# Designing an antibody Fv against a single-stranded DNA exonuclease

The target is the single-stranded DNA-specific 5'-3' exonuclease from Comamonadaceae.

Target sequence: MESAGLDELAGRIDGVAQAVLRLTAQLEMDGFMLGPRLTQAWREARPEHLALGVQLQASRKVLLQMAEQLDAARENRLVCQ

Starting heavy chain (HC) and light chain (LC), each numbered sequentially: VH: QVQLQESGPGLVKPSETLSLTCTVSGFSMSNNLWHWVRQAPGKGLEWLGVINDEGNKNYNTPFTSRLTISVDTSKNQFSLKLSSVTAADTAVYYCARLQASSPQHWGQGTLVTVSS VL: EIVLTQSPDFQSVTPKEKVTITCRASQSVVNMLHWYQQKPDQSPKLLIKHASRLESGIPSRFSGSGSGTDFTLTINSLEAEDAATYYCQQSDTLPRTFGQGTKLEIK

Predicted starting complex, target first:
Amino acid sequence: MESAGLDELAGRIDGVAQAVLRLTAQLEMDGFMLGPRLTQAWREARPEHLALGVQLQASRKVLLQMAEQLDAARENRLVCQ
Amino acid sequence: QVQLQESGPGLVKPSETLSLTCTVSGFSMSNNLWHWVRQAPGKGLEWLGVINDEGNKNYNTPFTSRLTISVDTSKNQFSLKLSSVTAADTAVYYCARLQASSPQHWGQGTLVTVSS
Amino acid sequence: EIVLTQSPDFQSVTPKEKVTITCRASQSVVNMLHWYQQKPDQSPKLLIKHASRLESGIPSRFSGSGSGTDFTLTINSLEAEDAATYYCQQSDTLPRTFGQGTKLEIK
Repeated sequence: MESAGLDELAGRIDGVAQAVLRLTAQLEMDGFMLGPRLTQAWREARPEHLALGVQLQASRKVLLQMAEQLDAARENRLVCQ
Repeated sequence: QVQLQESGPGLVKPSETLSLTCTVSGFSMSNNLWHWVRQAPGKGLEWLGVINDEGNKNYNTPFTSRLTISVDTSKNQFSLKLSSVTAADTAVYYCARLQASSPQHWGQGTLVTVSS
Repeated sequence: EIVLTQSPDFQSVTPKEKVTITCRASQSVVNMLHWYQQKPDQSPKLLIKHASRLESGIPSRFSGSGSGTDFTLTINSLEAEDAATYYCQQSDTLPRTFGQGTKLEIK
């Protein structure tokens, strides 16, 4: 797969992750779920000792990044109040 | 690689304004929260406030009337001003990046003494 | 404001013993509770984040547990270098708050 094709795939994956982050942030802001419990579940979904191989390591990295982004957005909303 | 460094006067007279600057190097200020924390000699840690790169801020309740935190992203700096100081404001002041899910970064701390 | 109450305030401990420090929050912080170690004349050092996640570079003798309002920091086999003051901190709600600290000394 050429470099340009990998860049496009990475962009499509980021698009889906951003859509999920925005949906979950909206549900949290509207009071439909407890965000810290969701991000804890994302952090635990791919334990390091079970994430064997390139595919599961990449999956784990995305989940950890999304958890960080949702937690950061929550704290930033508190700062902006 | 990432460094936070506090700077400012170490001695401030009562009733005057304590002013400190934190210089951030090796890291972009964008999409981060920048904190001030202090510790009086022999005492525990006390959170003072936070600012984001857009200038939105939140102060600990006892300080809302005296504390100003500001940011200058063009200089990679954020600052603290505490007005009308007394001896109770004598403390080591830390600037920090307190991301819970990524490495935290703390300045070395700078002692500010409030004395006549 | 969420008040964090640590126990004990002070403990003198024999090397190799197990040490337990507790932190109780005045309301639930879910798992947004973190543990710091501070030695004299040093900045606080993050040990445990999100109640139980060991920070990179921290020895495995440190562990954390708990959720909601009750949290525990455990040092399974105390070493001389662990003499320090320990703080819990919550990041669920602004203002962020710290516990009052637990000072550990070596007998």

All structures and effects on binding here are computed, not measured.

## HC K57Y, N58V and S102L

Problem: HC Lys57 grazes target Val79, HC Asn58 grazes Leu78 and Val79, and HC Ser102 just reaches Glu68. What happens when all three become more hydrophobic?

Solution: The variant underperforms in silico, and the starting design remains the baseline. No reliable pose emerges, so contacts cannot explain the result.

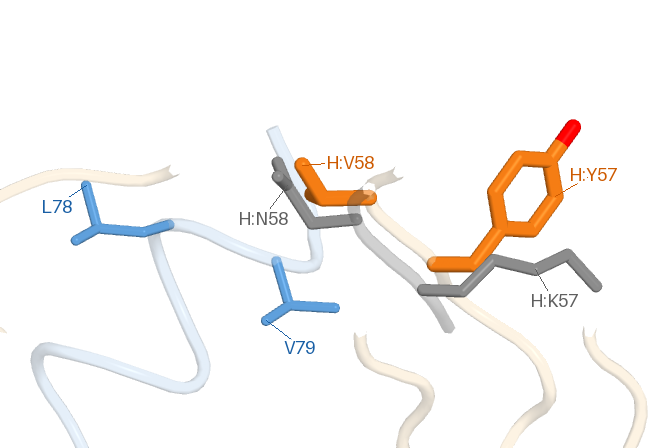
HC N58V and K57Y near target Leu78 and Val79, with old side chains gray, new ones orange and target residues blue. Dashes in these pictures mark polar contacts in a single prediction; only those that persist from model to model count as bonds in the text.

## LC M32K and D92F

Problem: LC Met32 rests against target Pro36, while LC Asp92 skims Pro36 and Leu78. How does adding one charge and removing another play out?

Solution: Predicted affinity falls, and neither replacement is kept. The pose is uncertain, though lysine may be a poor partner for proline's nonpolar ring.

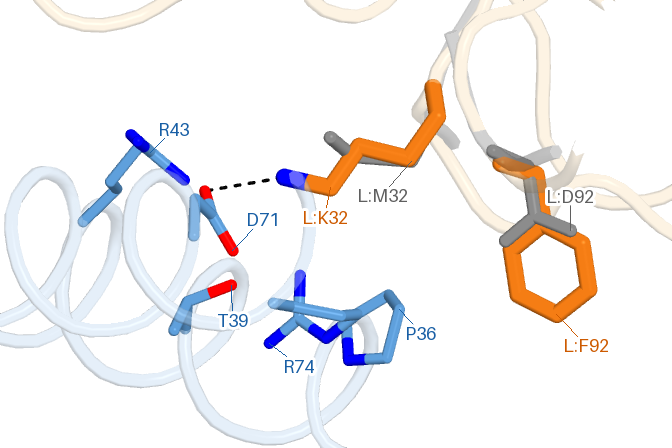
LC M32K and D92F with target Pro36, Arg43, Asp71 and Arg74.

## LC H50F and T93I

Problem: LC His50 lies against target Arg43, and LC Thr93 has no steady partner. What do two nonpolar replacements do?

Solution: The pair comes out behind in the prediction and is dropped. Histidine's polarity may matter beside arginine, but without a dependable pose this is conjecture.

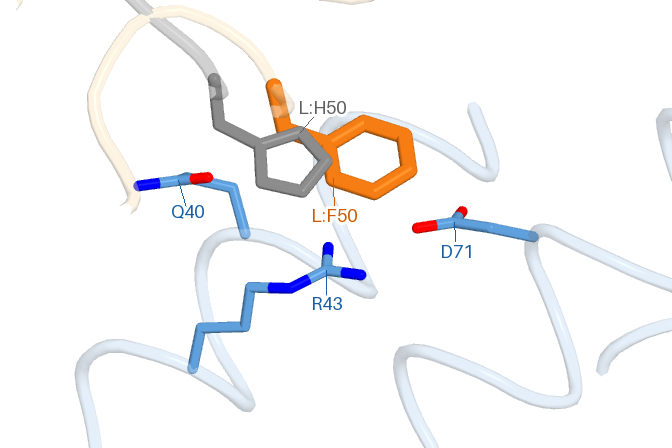
LC H50F with target Gln40, Arg43 and Asp71.

## HC K57T and LC T93N

Problem: HC Lys57 only brushes target Val79, and LC Thr93 makes no lasting contact. What follows from small, neutral, polar replacements?

Solution: Predicted affinity rises sharply, and both enter the baseline. HC Thr57 still only brushes Val79, and LC Asn93 grazes target Leu78. Elsewhere, LC Met32 gains packing with target Asp71 and LC Leu94 with Glu75, while LC Asn31 loses its hydrogen bond to Gln40. The benefit may come indirectly from how the loops settle, and neither replacement can be credited alone.

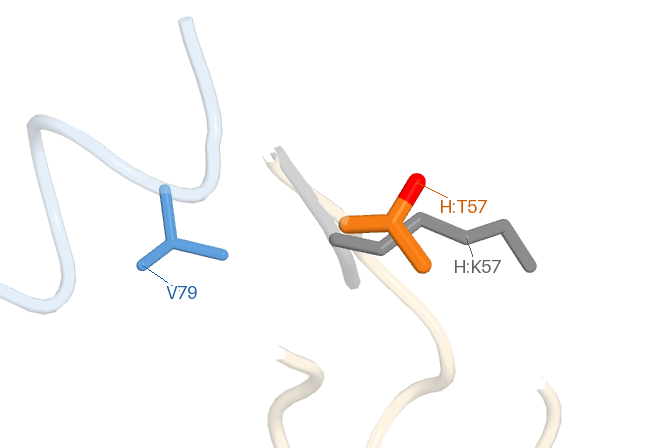
HC K57T beside target Val79.

## LC V30Y

Problem: LC Val30 sits against target Pro36 and Arg37. How does a large aromatic ring fare here?

Solution: The modelled interface deteriorates, so valine stays. Tyrosine touches the same two residues, while LC Leu94 loses contact with target Glu75. The extra bulk may shift the binder without adding a partner.

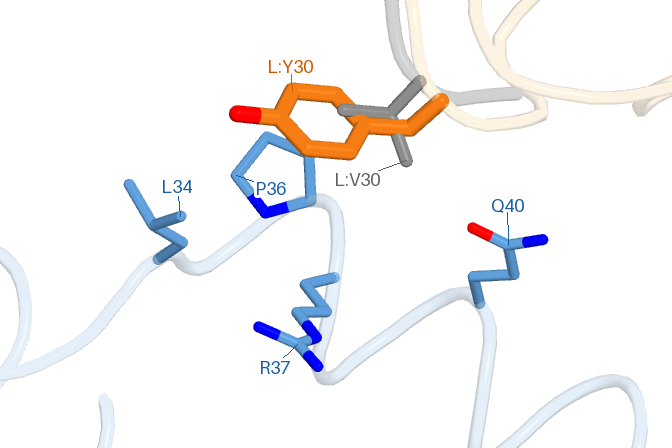
LC V30Y with target Leu34, Pro36, Arg37 and Gln40.

## HC N31G with LC D92L and L94F

Problem: HC Asn31 has no steady contact, LC Asp92 skims target Pro36 and Leu78, and LC Leu94 meets Glu75, Leu78 and Val79. What comes of trimming the first and adding nonpolar surface at the others?

Solution: This variant outperforms the baseline in silico and takes its place. LC Leu92 packs against target Pro36, LC Phe94 covers Leu78 and Val79, and HC Gly31 remains unengaged. HC Asn58 gains packing with target Val79, while LC Met32 loses Asp71. Better matching of nonpolar surfaces is a plausible reason, though the three contributions are not separated.

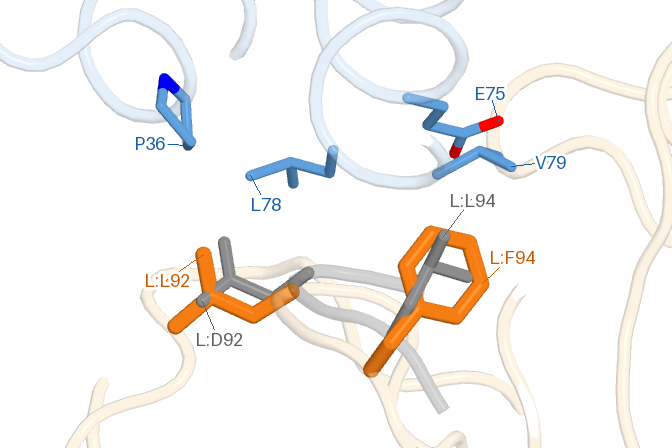
LC L94F and D92L with target Pro36, Glu75, Leu78 and Val79.

## HC S101K

Problem: HC Ser101 contacts target Glu68. What does a long, positively charged side chain do here?

Solution: The replacement is expected to enhance affinity and joins the baseline. Lysine lies against target Glu68 and Ala72. HC Ala100 gains packing with target Asp71 and Ala72, and HC Ser102 forms a backbone hydrogen bond to Glu68. Lysine's reach and charge probably suit this acidic helix, although no salt bridge appears.

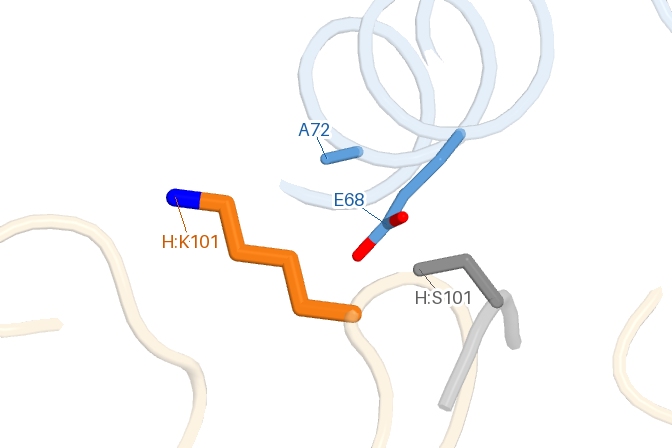
HC S101K with target Glu68 and Ala72, the old binder laid onto the new pose.

## HC T57V and K101Y

Problem: HC Thr57 grazes target Val79, and HC Lys101 spans Glu68 and Ala72. How do valine and tyrosine compare?

Solution: They come out behind in the prediction and are discarded. Valine still grazes Val79, and tyrosine adds target Asp71 to lysine's partners. However, HC Ala100 loses its packing and HC Ser102 its backbone hydrogen bond, suggesting that the ring gains contact at its neighbours' expense.

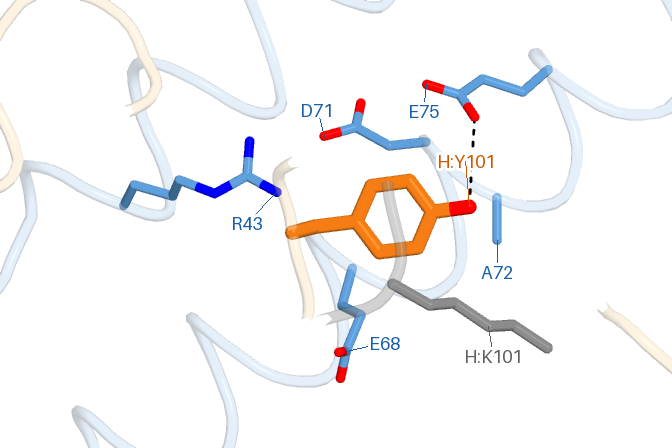
HC K101Y with target Glu68, Asp71 and Ala72, the old binder laid onto the new pose.

## LC H50Q

Problem: LC His50 leans on target Arg43. What happens with glutamine, which is polar but has no ring?

Solution: Predicted affinity falls steeply, with no trustworthy pose, and histidine stays. Together with the earlier phenylalanine variant, this suggests that the site favors a ring and polarity combined.

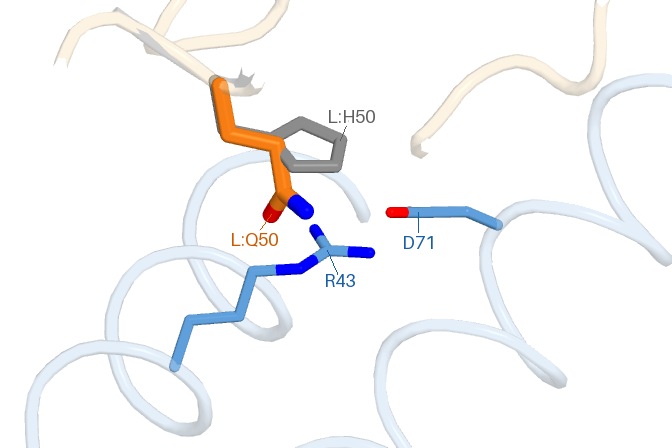
LC H50Q, laid onto the baseline pose, with target Arg43 and Asp71.

## HC L33W and LC F94W

Problem: HC Leu33 touches target Glu75 and Val79, and LC Phe94 covers Leu78 and Val79. What is the effect of two tryptophans?

Solution: The variant underperforms badly in silico and is set aside. It cannot be placed with confidence; two bulky rings may overcrowd the space around target Val79.

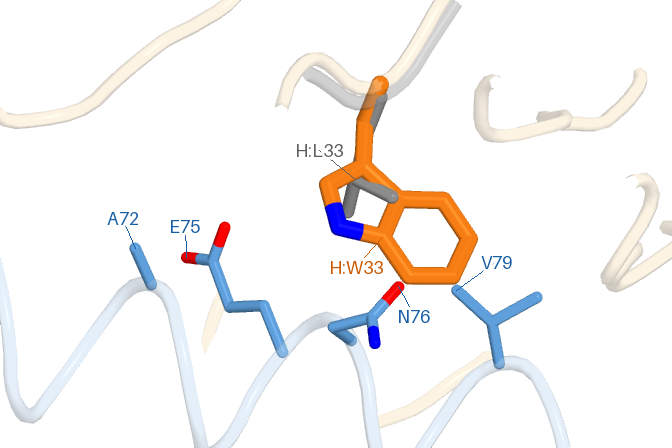
HC L33W, laid onto the baseline pose, with target Ala72, Glu75, Asn76 and Val79.

## LC N31L and F94V

Problem: LC Asn31 meets target Gln40, while LC Phe94 rests on Leu78 and Val79. How do branched aliphatic side chains fare?

Solution: The modelled interface deteriorates greatly, and the baseline holds. LC Leu31 shifts to target Pro36 and LC Arg53 gains Arg43, but LC Val94 scarcely reaches Leu78 and Gln81. HC Ala100 and Lys101 lose target Ala72, and the HC Ser102 hydrogen bond disappears. Valine may be too short, though leucine could share the blame.

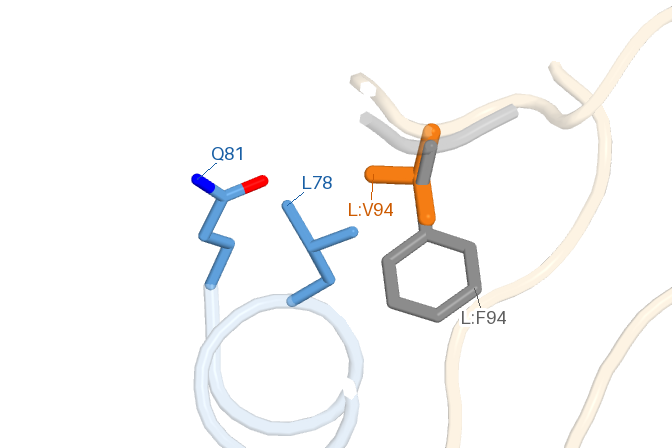
LC F94V with target Leu78 and Gln81, the old binder laid onto the new pose.

## HC V50I and N52H

Problem: HC Val50 packs against target Val79, and HC Asn52 hydrogen-bonds to Asn76. What does modestly enlarging both do?

Solution: The pair is expected to reduce affinity greatly and is not kept. Isoleucine retains the Val79 contact, but histidine merely brushes Asn76, and HC Ser102 loses its bond to target Glu68. The two missing hydrogen bonds probably contribute.

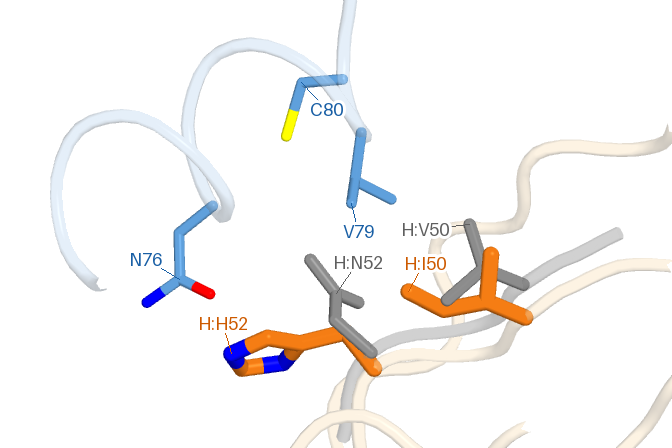
HC N52H and V50I with target Asn76, Val79 and Cys80.

## LC N31Y, R53M and F94I

Problem: LC Asn31 touches target Gln40, and LC Phe94 covers Leu78 and Val79. LC Arg53 rests on target Leu64, close to the similarly charged Arg60. What results from replacing all three?

Solution: The variant comes out far behind in the prediction and is dropped. Tyrosine and isoleucine keep the old partners, and methionine meets target Arg43. Yet LC Val30 loses target Arg37, HC Ala100 loses Ala72, and the HC Ser102 hydrogen bond breaks. These losses may outweigh any relief from charge repulsion.

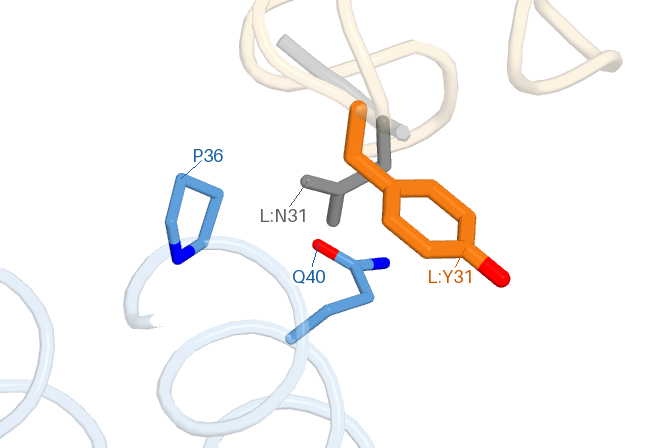
LC N31Y with target Pro36 and Gln40.

## HC N56K with LC S91K and L92I

Problem: HC Asn56 contacts target Cys80, LC Ser91 grazes Glu75, and LC Leu92 sits on Pro36. How do two lysines and an isoleucine fare?

Solution: Predicted affinity drops sharply, leaving the baseline unchanged. With no reliable pose the cause is unclear, but a nearby acidic residue evidently does not guarantee a gain from adding lysines.

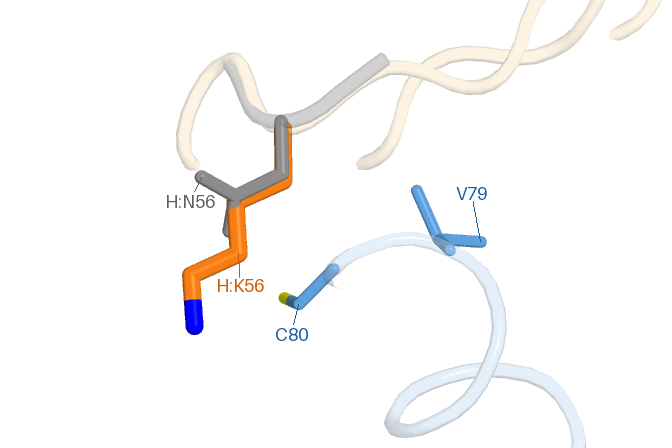
HC N56K, laid onto the baseline pose, with target Val79 and Cys80.

## HC A100Y

Problem: HC Ala100 lies against target Asp71 and Ala72 and makes a backbone hydrogen bond to Glu75. What happens when it becomes tyrosine?

Solution: The variant underperforms in silico, so alanine stays. Tyrosine only skims target Glu68 and Glu75. Although LC His50 gains a hydrogen bond to target Arg43, HC Lys101 loses Ala72 and HC Ser102 loses its bond to Glu68. A small side chain probably lets this loop approach the helix closely.

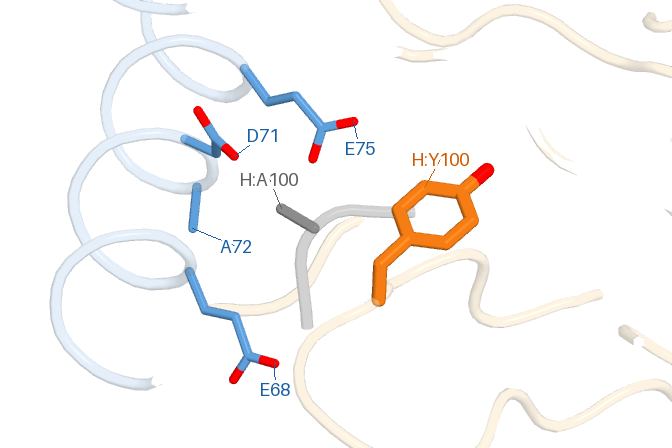
HC A100Y with target Glu68, Asp71, Ala72 and Glu75.

## HC K101S and LC F94L

Problem: HC Lys101 touches target Glu68 and Ala72, and LC Phe94 touches Leu78 and Val79. What does restoring both starting residues do?

Solution: The modelled interface deteriorates, and the baseline stands. Leucine keeps both partners, but serine reaches only Glu68, and HC Ala100 loses target Asp71 and Ala72. This fits a role for lysine in seating the loop, though the smaller LC side chain may also matter.

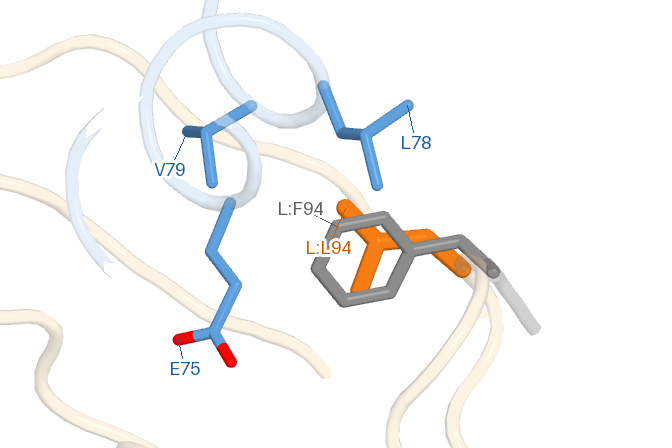
LC F94L with target Glu75, Leu78 and Val79.

## What this target wants from a binder

The best design carries HC N31G, K57T and S101K with LC D92L, T93N and L94F. It comes out far ahead of the start in the prediction, with a confidently modelled interface.

Final sequence: VH: QVQLQESGPGLVKPSETLSLTCTVSGFSMSGNLWHWVRQAPGKGLEWLGVINDEGNTNYNTPFTSRLTISVDTSKNQFSLKLSSVTAADTAVYYCARLQAKSPQHWGQGTLVTVSS VL: EIVLTQSPDFQSVTPKEKVTITCRASQSVVNMLHWYQQKPDQSPKLLIKHASRLESGIPSRFSGSGSGTDFTLTINSLEAEDAATYYCQQSLNFPRTFGQGTKLEIK

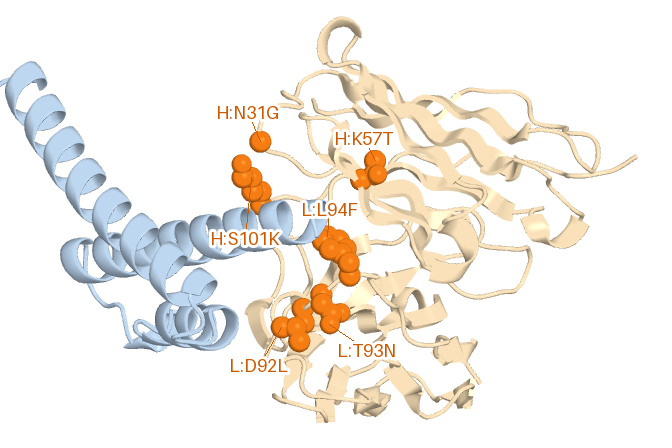
The whole final complex, with the target pale blue, the binder pale orange and side chains that differ from the start as orange spheres.

Around target Leu78 and Val79, the predictions favor fitted nonpolar side chains: HC Leu33, HC Val50 and LC Phe94. Target Pro36 is similarly served by LC Val30, Met32 and Leu92. Along the target's acidic stretch from Glu68 to Glu75, they favor a small HC Ala100, a long, positive HC Lys101 and the backbone hydrogen bond from HC Ser102, alongside the salt bridge from LC Arg96 to Glu75. They also favor keeping the polar ring of LC His50 against target Arg43 and the amide of HC Asn52 bonded to Asn76, with the neutral, polar pair HC Thr57 and LC Asn93 at the rim.

The predictions disfavor tyrosine at LC 30 or HC 100 and glutamine at LC 50. Less certainly, since the replacements come in combination, they argue against crowding target Val79 with tryptophans, shrinking LC Phe94, or gaining a local contact while loosening the HC 100–102 loop.